Substitutions in an antibody Fv modelled against a PAAR domain-containing protein

The starting design is an antibody Fv that sits mainly on loops of a PAAR domain-containing protein from Pseudomonadota. None of these binders has been made or assayed, and all structures and outcomes are computed.

Target sequence: MKVPACLGDPTSHGGKIITASSSYVFHSRKAAVLDDLVSCPIHGDNPIVESGDGFSDEGRSLVVSGCRSRCGAVVLPGDAGVTIR

Starting design: VH: DVQLQESGPSLVKPSQTLSLTCSVTGDSITSSAWSWIRKFPGNRLEYMGYVASDGTTDYNPSLKSRISITRDTSKNQYYLDLNSVTTEDTATYYCANLNKNYWGQGTLVTVSA VL: DIVLTQSPATLSVTPGNSVSLSCRASQSVLDVLHWYQQKSHESPRLLIKYVSERMSGIPSRFSGSGSGTDFTLSINSVETEDFGMYFCQQSVELPLTFGGGTKLEIK

Predicted structure:
């Protein structure tokens, strides 16, 4: 399943997406593309290094949930994607 | 010129709470996340947890029912409380900022009757 | 938890010779693997981050390689100040975990 990742979406390291450079907007939040930044309590700000297949905005691939940043953090869904632990 | 210094008791009795302070100079504790790491006899290192710049915490699941990490931003200090200690908690305790690669010198805490 | 297994546990070497220290992960840690040195009575010192990125001030005789689950720290021409403990550490996922260490000692 491919869910666009947007500004403010959380990461598995306790961080979030802090830049979103695409022209796409989902639920009033801009979607991120490859090389947009996440914050990380452990590693500091670092770029997203994975993106979704076949989805692009002006030659830049959109980031989807499940993509990783340089520090290995996984982008998580921004909505109530939280489940019982 | 950033310095981290652990302080607290060197001896704690079983079942008590181990309480340590990390004093930070040269940087603000609200600018980053700050961690506790311990080294057991036999040289095993264990990540214990952190307190982040926004005050949220992460704890190693192995310690989650016993650990609390807090801070006092006015004193630029953060704290470790480890409840219900046993002799297996004997270790050298370090405060650290892993993002910026800052480490304290460590403090040995012995848990003994 | 991701388990990091270091081998050998102890490595005896004559200064001037070269050594390799192994770290193996129980599952992929991508390239989010770091190496620390710890000498007696000192705090851990970060040598290399992200497999191969040497920290400022670390001599060029230290280098790292590997990916996924298999990693190596190499020390060319070991010097007497290099003796001590070496730990690998992953930060790809929480909780952060360390390897059990390799002791580098004089032969």
């Amino acid at each position: 399943m491919k869910v666009p990742a947007c500004l403010g979406d959380p990461t598995s390291h306790g961080g979030k997406i802090i830049t979103a450079s695409s022209s796409y907007v989902f639920h009033s939040r801009k979607a991120a593309v490859l090389d947009d930044l996440v914050s990380c309590p452990i590693h500091g700000d670092n770029p997203i290094v994975e993106s979704g297949d076949g989805f692009s905005d002006e030659g830049r691939s959109l980031v989807v949930s499940g993509c990783r940043s340089r520090c290995g953090a996984v982008v998580l869904p921004g909505d109530a994607g939280v489940t019982i632990r | 010129d950033v310095q981290l210094q652990e302080s607290g008791p060197s001896l704690v009795k079983p079942s008590q709470t181990l309480s340590l302070t990390c004093s930070v100079t040269g940087d603000s504790i609200t600018s980053s996340a700050w961690s506790w790491i311990r080294k057991f006899p036999g040289n095993r290192l264990e990540y214990m947890g952190y307190v982040a710049s926004d005050g949220t915490t992460d704890y190693n699941p192995s310690l989650k029912s016993r650990i609390s990490i807090t801070r006092d931003t006015s004193k630029n200090q953060y704290y470790l409380d480890l409840n219900s200690v046993t002799t297996e908690d004997t270790a050298t305790y370090y405060c650290a900022n892993l993002n910026k690669n800052y480490w304290g010198q460590g403090t040995l805490v012995t848990v003994s009757a | 938890d991701i388990v990091l297994t270091q081998s050998p546990a102890t490595l005896s070497v004559t200064p001037g010779n070269s050594v390799s220290l192994s770290c193996r992960a129980s599952q992929s840690v991508l390239d989010v693997l770091h190496w620390y040195q710890q000498k007696s009575h000192e705090s851990p010192r970060l040598l290399i981050k992200y497999v191969s990125e040497r920290m400022s001030g670390i001599p060029s005789r230290f280098s790292g390689s590997g990916s996924g689950t298999d990693f190596t720290l190499s020390i060319n021409s070991v010097e007497t100040e290099d003796f001590g403990m070496y730990f690998c550490q992953q930060s790809v996922e929480l909780p952060l975990t360390f390897g059990g260490g390799t002791k580098l000692e004089i032969k």

Numbering is sequential along each chain. Binder residues are marked VH or VL, and unmarked residues belong to the target.

VH Ala33, VH Tyr50, VH Asn99, VL Leu94 and VL Leu96 surround the loop from Pro41 to Gly44. VH Tyr50, VL Ser91 and VL Val92 hydrogen-bond to His13, and VL Ser91 also bonds to His43. Alongside, VL Asp31 and VL Glu53 form salt bridges with Arg70, while VL Leu30, VL Val32 and VL Tyr50 cover Arg68, Arg70 and Cys71. Each variant is made from, and compared with, the working design, meaning the best so far.

(1) Our model estimates that VL V92F diminishes binding. In CDR-L3, VL Val92 lies against Gly72 and bonds to His13 through its backbone. Phenylalanine offers the same backbone with more bulk, but the variant cannot be placed reliably, so the cause is unclear. Valine stays.

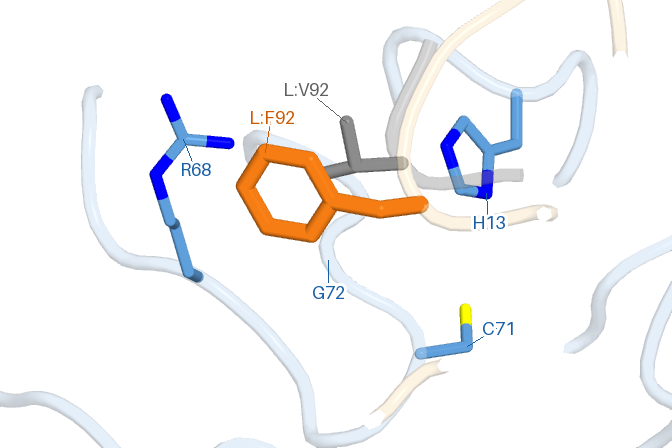
VL V92F near His13, Arg68, Cys71 and Gly72, with the old side chain in gray, the new one in orange and target residues in blue. Only one of the repeated predictions is pictured each time, with dashes for its possible hydrogen bonds; a bond that most other predictions lack is treated as absent in the text.

(2) The CDR-L1 substitution VL L30G is predicted to weaken binding greatly. Glycine removes the side chain that rests on Arg68, and no dependable pose emerges. Lost packing or a looser loop could be responsible in this background. Leucine is retained.

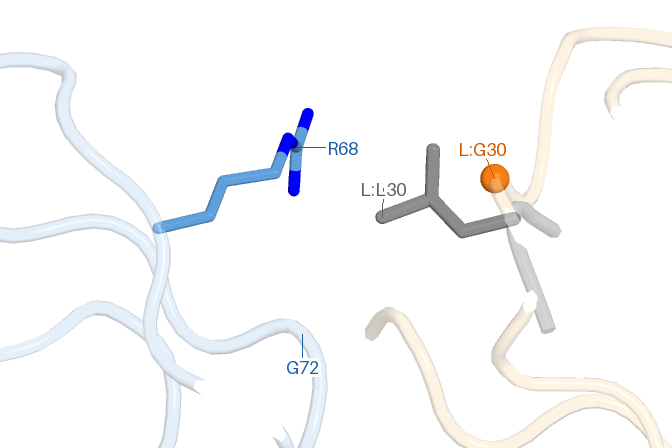
VL L30G beside Arg68 and Gly72.

(3) For the variant combining VH N99Q, VH N101Q and VL V92F, the predicted strength of binding grows. In CDR-H3, VH Gln99 keeps the main-chain bond with Ile42 and the contact with His43, and packs against Gly44 where asparagine made a hydrogen bond. VH residue 101 has no lasting contact in either form. VL Phe92 preserves the contacts of valine and adds Arg68, on which VL Leu30 no longer packs. Since VL V92F alone was unfavorable, its effect appears to depend on its companions. All three enter the working design.

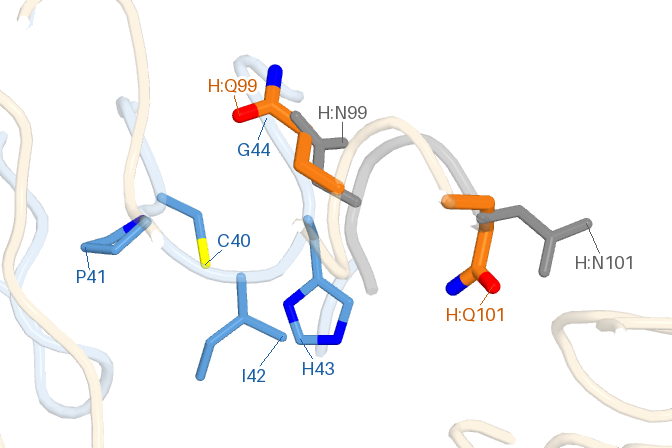
VH N99Q and VH N101Q with the target segment from Cys40 to Gly44.

(4) The VL M55L mutant should bind about as avidly as the working design. Neither hydrophobic side chain at this CDR-L2 position engages the target consistently, which fits the neutral result. The substitution is not adopted.

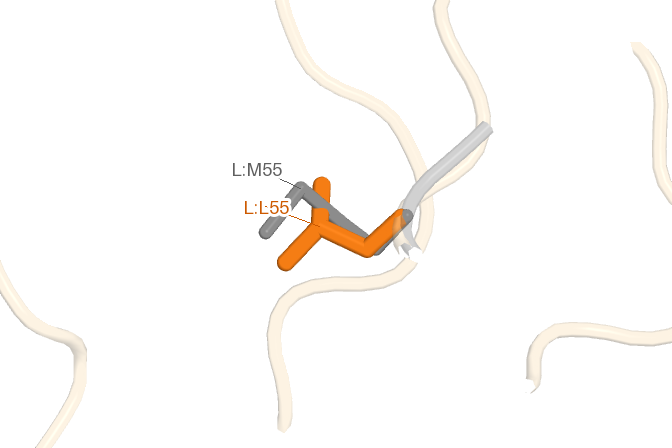
VL M55L, with no target residue near enough to be drawn.

(5) Our model estimates that VH Y50M with VL E53D sharply diminishes binding. In CDR-H2, VH Tyr50 bonds to the His13 backbone and lies against Pro41 and Ile42, and methionine has neither its ring nor its hydroxyl. In CDR-L2, aspartate keeps the charge of VL Glu53 but has less reach toward Arg70. The pose is uncertain and the two effects cannot be separated. Both are discarded.

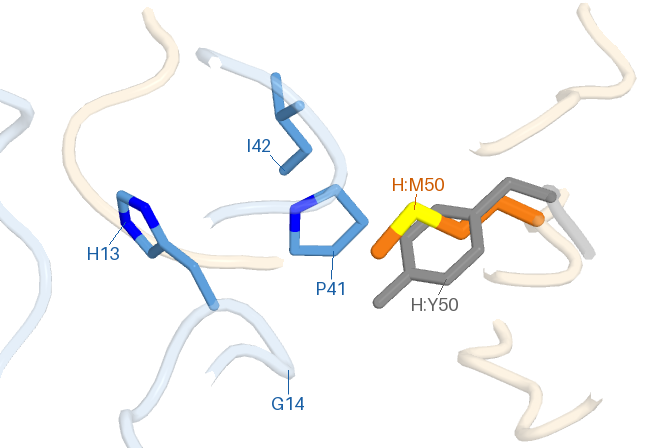
VH Y50M near His13, Gly14, Pro41 and Ile42.

(6) The aromatic substitutions VL Y50W and VL F92W are together predicted to weaken binding greatly. VL Trp50 still covers Arg70 and Cys71 and adds His43, while VL Trp92 reproduces the contacts of phenylalanine. Elsewhere, VH Gln99 loses its main-chain bond with Ile42, and VL Val32 leaves Cys71. The larger rings may push neighboring contacts out of register. Neither is kept.

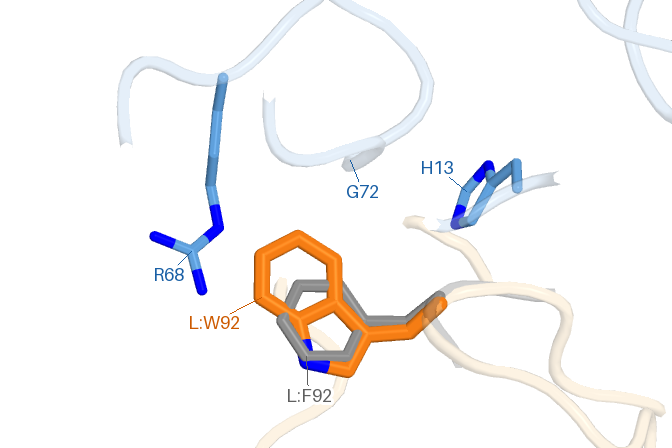
VL F92W with His13, Arg68 and Gly72.

(7) For the VL Y50E variant, the predicted strength of binding shrinks drastically, and no trustworthy pose remains. Glutamate might seem a good partner for Arg70, but VL Asp31 and VL Glu53 already fill that role. A broad ring over Arg70 and Cys71 probably serves better than another acid. Tyrosine stays.

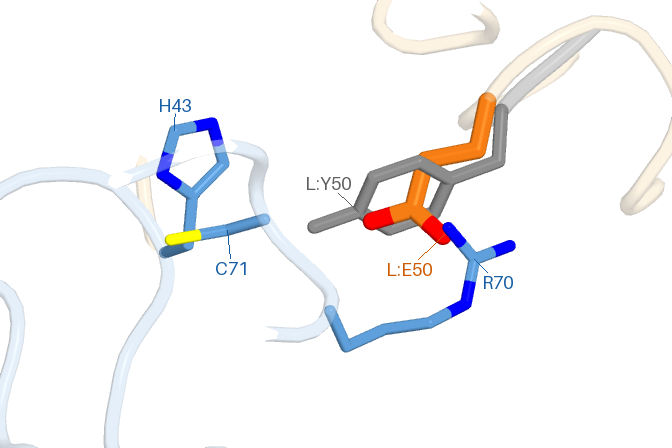
VL Y50E laid onto the earlier design's pose, near His43, Arg70 and Cys71.

(8) The VH Q99N mutant should bind far less avidly than the working design, and its placement is uncertain. This reversion isolates one substitution from variant 3, showing that glutamine matters in the present background. Its extra methylene may let it lie along His43 and Gly44 while its backbone pairs with Ile42. Glutamine is retained.

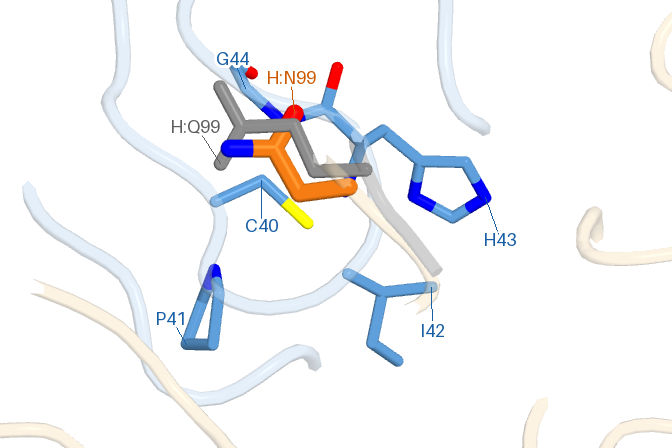
VH Q99N beside the target segment from Cys40 to Gly44.

(9) Our model estimates that VL D31N diminishes binding. Asparagine is similar in size but neutral, and the CDR-L1 salt bridge with Arg70 dwindles to a glancing contact. The main-chain bond between VH Gln99 and Ile42 also disappears, suggesting that this charge helps seat the whole Fv. Aspartate stays.

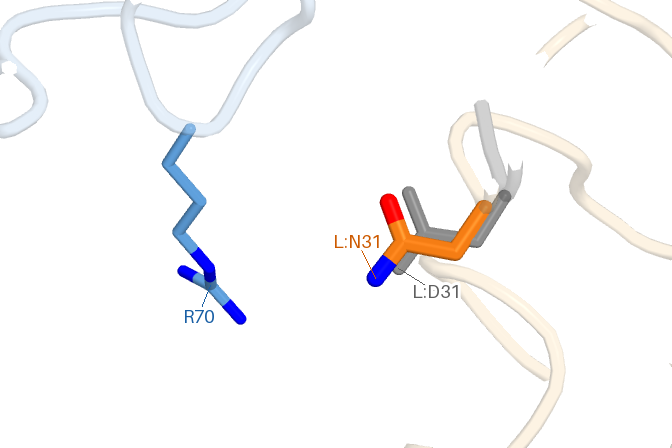
VL D31N next to Arg70.

(10) The CDR-H1 and CDR-L1 substitutions VH I29V and VL L30G are together predicted to strengthen binding. VH residue 29 has no stable target contact before or after. VL Leu30 by now only grazes Arg68, and glycine gives up that touch. Coverage of Arg68 by VL Phe92 may be why leucine is dispensable here, unlike in variant 2, but the contacts do not explain the gain. Both are carried forward.

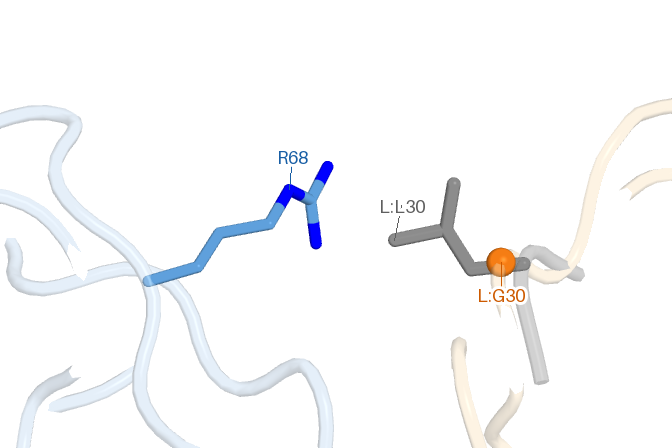
VL L30G near Arg68.

(11) For the variant combining VH Q99R, VH Q101N and VL M55L, the predicted strength of binding shrinks. VH Arg99 lies along Ile42, His43 and Gly44 but lacks the main-chain bond. VL Tyr50 also loses Cys71, and VL Leu96 loses Ile42. The other two substituted positions make no lasting contact, so the long, charged arginine is the likeliest cause, though it is not isolated. None is adopted.

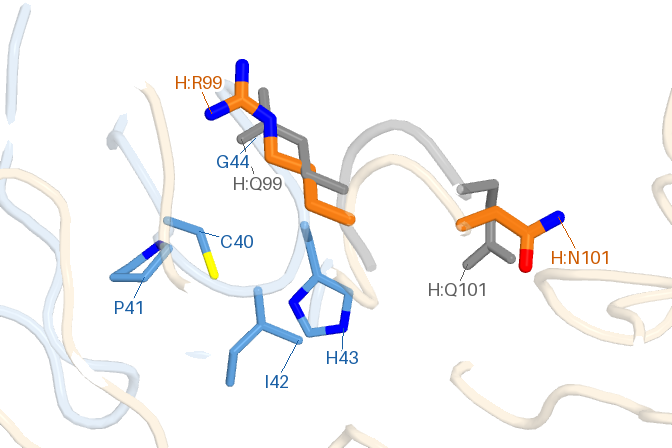
VH Q99R and VH Q101N with the target segment from Cys40 to Gly44.

(12) The VL L96I mutant should bind more avidly than the working design. Both isomers rest against Ile42 from CDR-L3. With the partner unchanged, the gain may reflect a better fit of the beta-branched side chain to this hydrophobic residue. Isoleucine joins the working design.

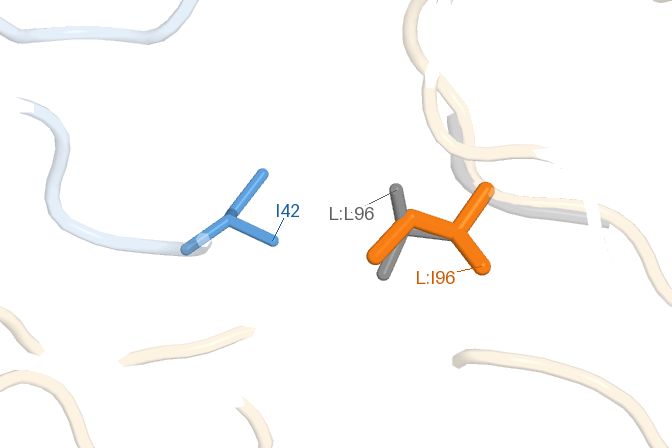
VL L96I against Ile42.

(13) Our model estimates that VH T56S leaves binding essentially unchanged. The substitution removes a methyl group from a CDR-H2 position that has no persistent target contact with either residue. Threonine stays.

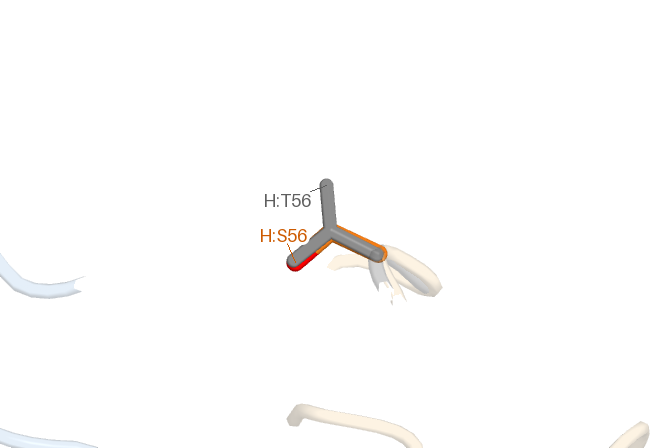
VH T56S, with no target residue within drawing range.

(14) The CDR-H1 and CDR-L3 substitutions VH A33P and VL S91N are together predicted to weaken binding greatly. VH Ala33 sits against Pro41, and VL Ser91 both touches and hydrogen-bonds to His43. Proline constrains the backbone and asparagine needs more room, so either could disturb a close fit, but the pose is too uncertain to tell. Both are discarded.

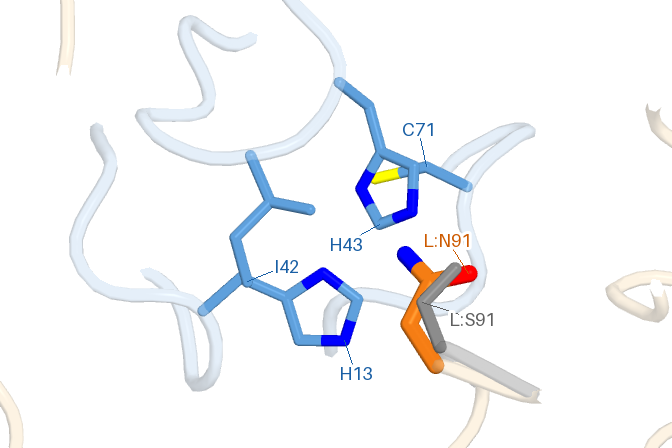
VL S91N laid onto the earlier design's pose, near His13, Ile42, His43 and Cys71.

(15) For the variant combining VH Y50P and VH L98F, the predicted strength of binding shrinks drastically. VH Pro50 retains none of the tyrosine's contacts with His13, Pro41 and Ile42. In CDR-H3, VH Phe98 only brushes Ile42, as leucine did. Together with variant 5, this points to loss of the tyrosine as the probable cause. Neither is kept.

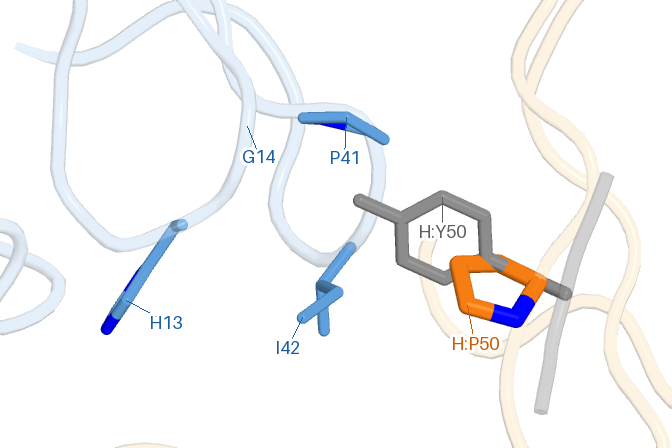
VH Y50P near His13, Gly14, Pro41 and Ile42.

(16) The VL I96A mutant should bind less avidly than the working design. Alanine no longer maintains contact with Ile42, which suggests that this position needs enough hydrophobic bulk to reach it. Isoleucine is retained.

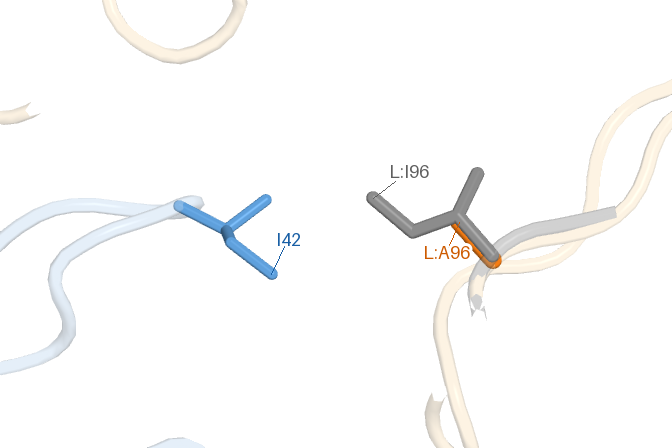
VL I96A beside Ile42.

(17) Our model estimates that VH A52K, VL E53K and VL F92M together leave binding about the same. In CDR-H2, VH Lys52 trades a faint contact with Pro41 for a hydrogen bond to the Gly14 backbone. VL Lys53 replaces a salt bridge with a like charge near Arg70, and VL Met92 keeps the contacts of phenylalanine. VH Gln99 and VL Ser91 both stop packing on His43. Gains and losses may cancel, so no single substitution can be called neutral. The working design is unchanged.

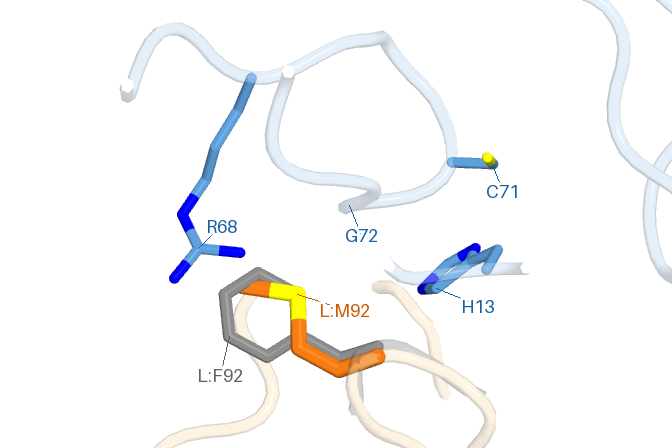
VL F92M with His13, Arg68, Cys71 and Gly72.

(18) The substitutions VH Y50R, VL S91H and VL L94I are together predicted to weaken binding greatly. The Fv adopts a different pose. VH Arg50 leaves His13, Pro41 and Ile42 for a salt bridge with Asp45, and VL His91 leaves His43 to bond to the Asp45 backbone. In CDR-L3, VL residue 94 moves from His13 and Ile42 to Pro41 and Gly44. The new contacts apparently do not compensate for the original arrangement, and none of the three is adopted.

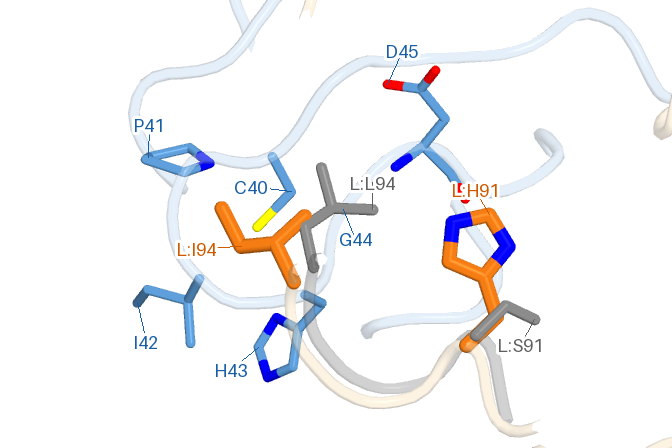
VL L94I and VL S91H with the segment from Cys40 to Asp45, the old binder laid onto the new pose.

The best design overall is variant 12, which carries VH I29V, N99Q and N101Q and VL L30G, V92F and L96I. It is predicted to bind far better than the starting design, with moderate confidence in the modelled interface.

Final design: VH: DVQLQESGPSLVKPSQTLSLTCSVTGDSVTSSAWSWIRKFPGNRLEYMGYVASDGTTDYNPSLKSRISITRDTSKNQYYLDLNSVTTEDTATYYCANLQKQYWGQGTLVTVSA VL: DIVLTQSPATLSVTPGNSVSLSCRASQSVGDVLHWYQQKSHESPRLLIKYVSERMSGIPSRFSGSGSGTDFTLSINSVETEDFGMYFCQQSFELPITFGGGTKLEIK

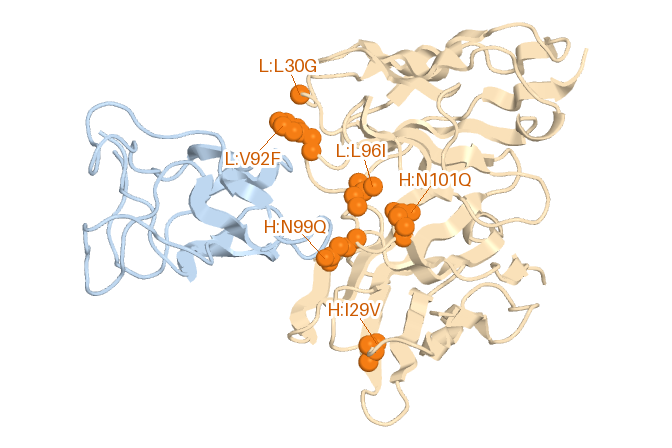
The final complex, with the target in pale blue, the binder in pale orange and side chains that differ from the start as orange spheres.

The predictions favor a binder that encloses the Pro41 to Gly44 loop while also holding His13 and Arg70. At the loop, they favor glutamine at VH 99, paired with the Ile42 backbone, and a sizeable aliphatic residue at VL 96, with isoleucine the best tried. Tyrosine at VH 50 links the loop to His13, and VL Leu94 touches both. Small residues appear suited to VH 33 and VL 91, although these positions, like VH 50, were altered only in combinations.

Around Arg70, the predictions favor an acid at VL 31 and tyrosine at VL 50, with less clear support for the salt bridge from VL Glu53. Phenylalanine at VL 92 covers Arg68 and Gly72, but succeeds only alongside VH Gln99, and glycine at VL 30 is similarly dependent on context. The changes to avoid are neutralizing VL Asp31, removing either tyrosine, shortening VH Gln99 or VL Ile96, and placing tryptophan at both VL 50 and VL 92. Added contacts tend not to help when the main-chain bond with Ile42 or the original pose is lost.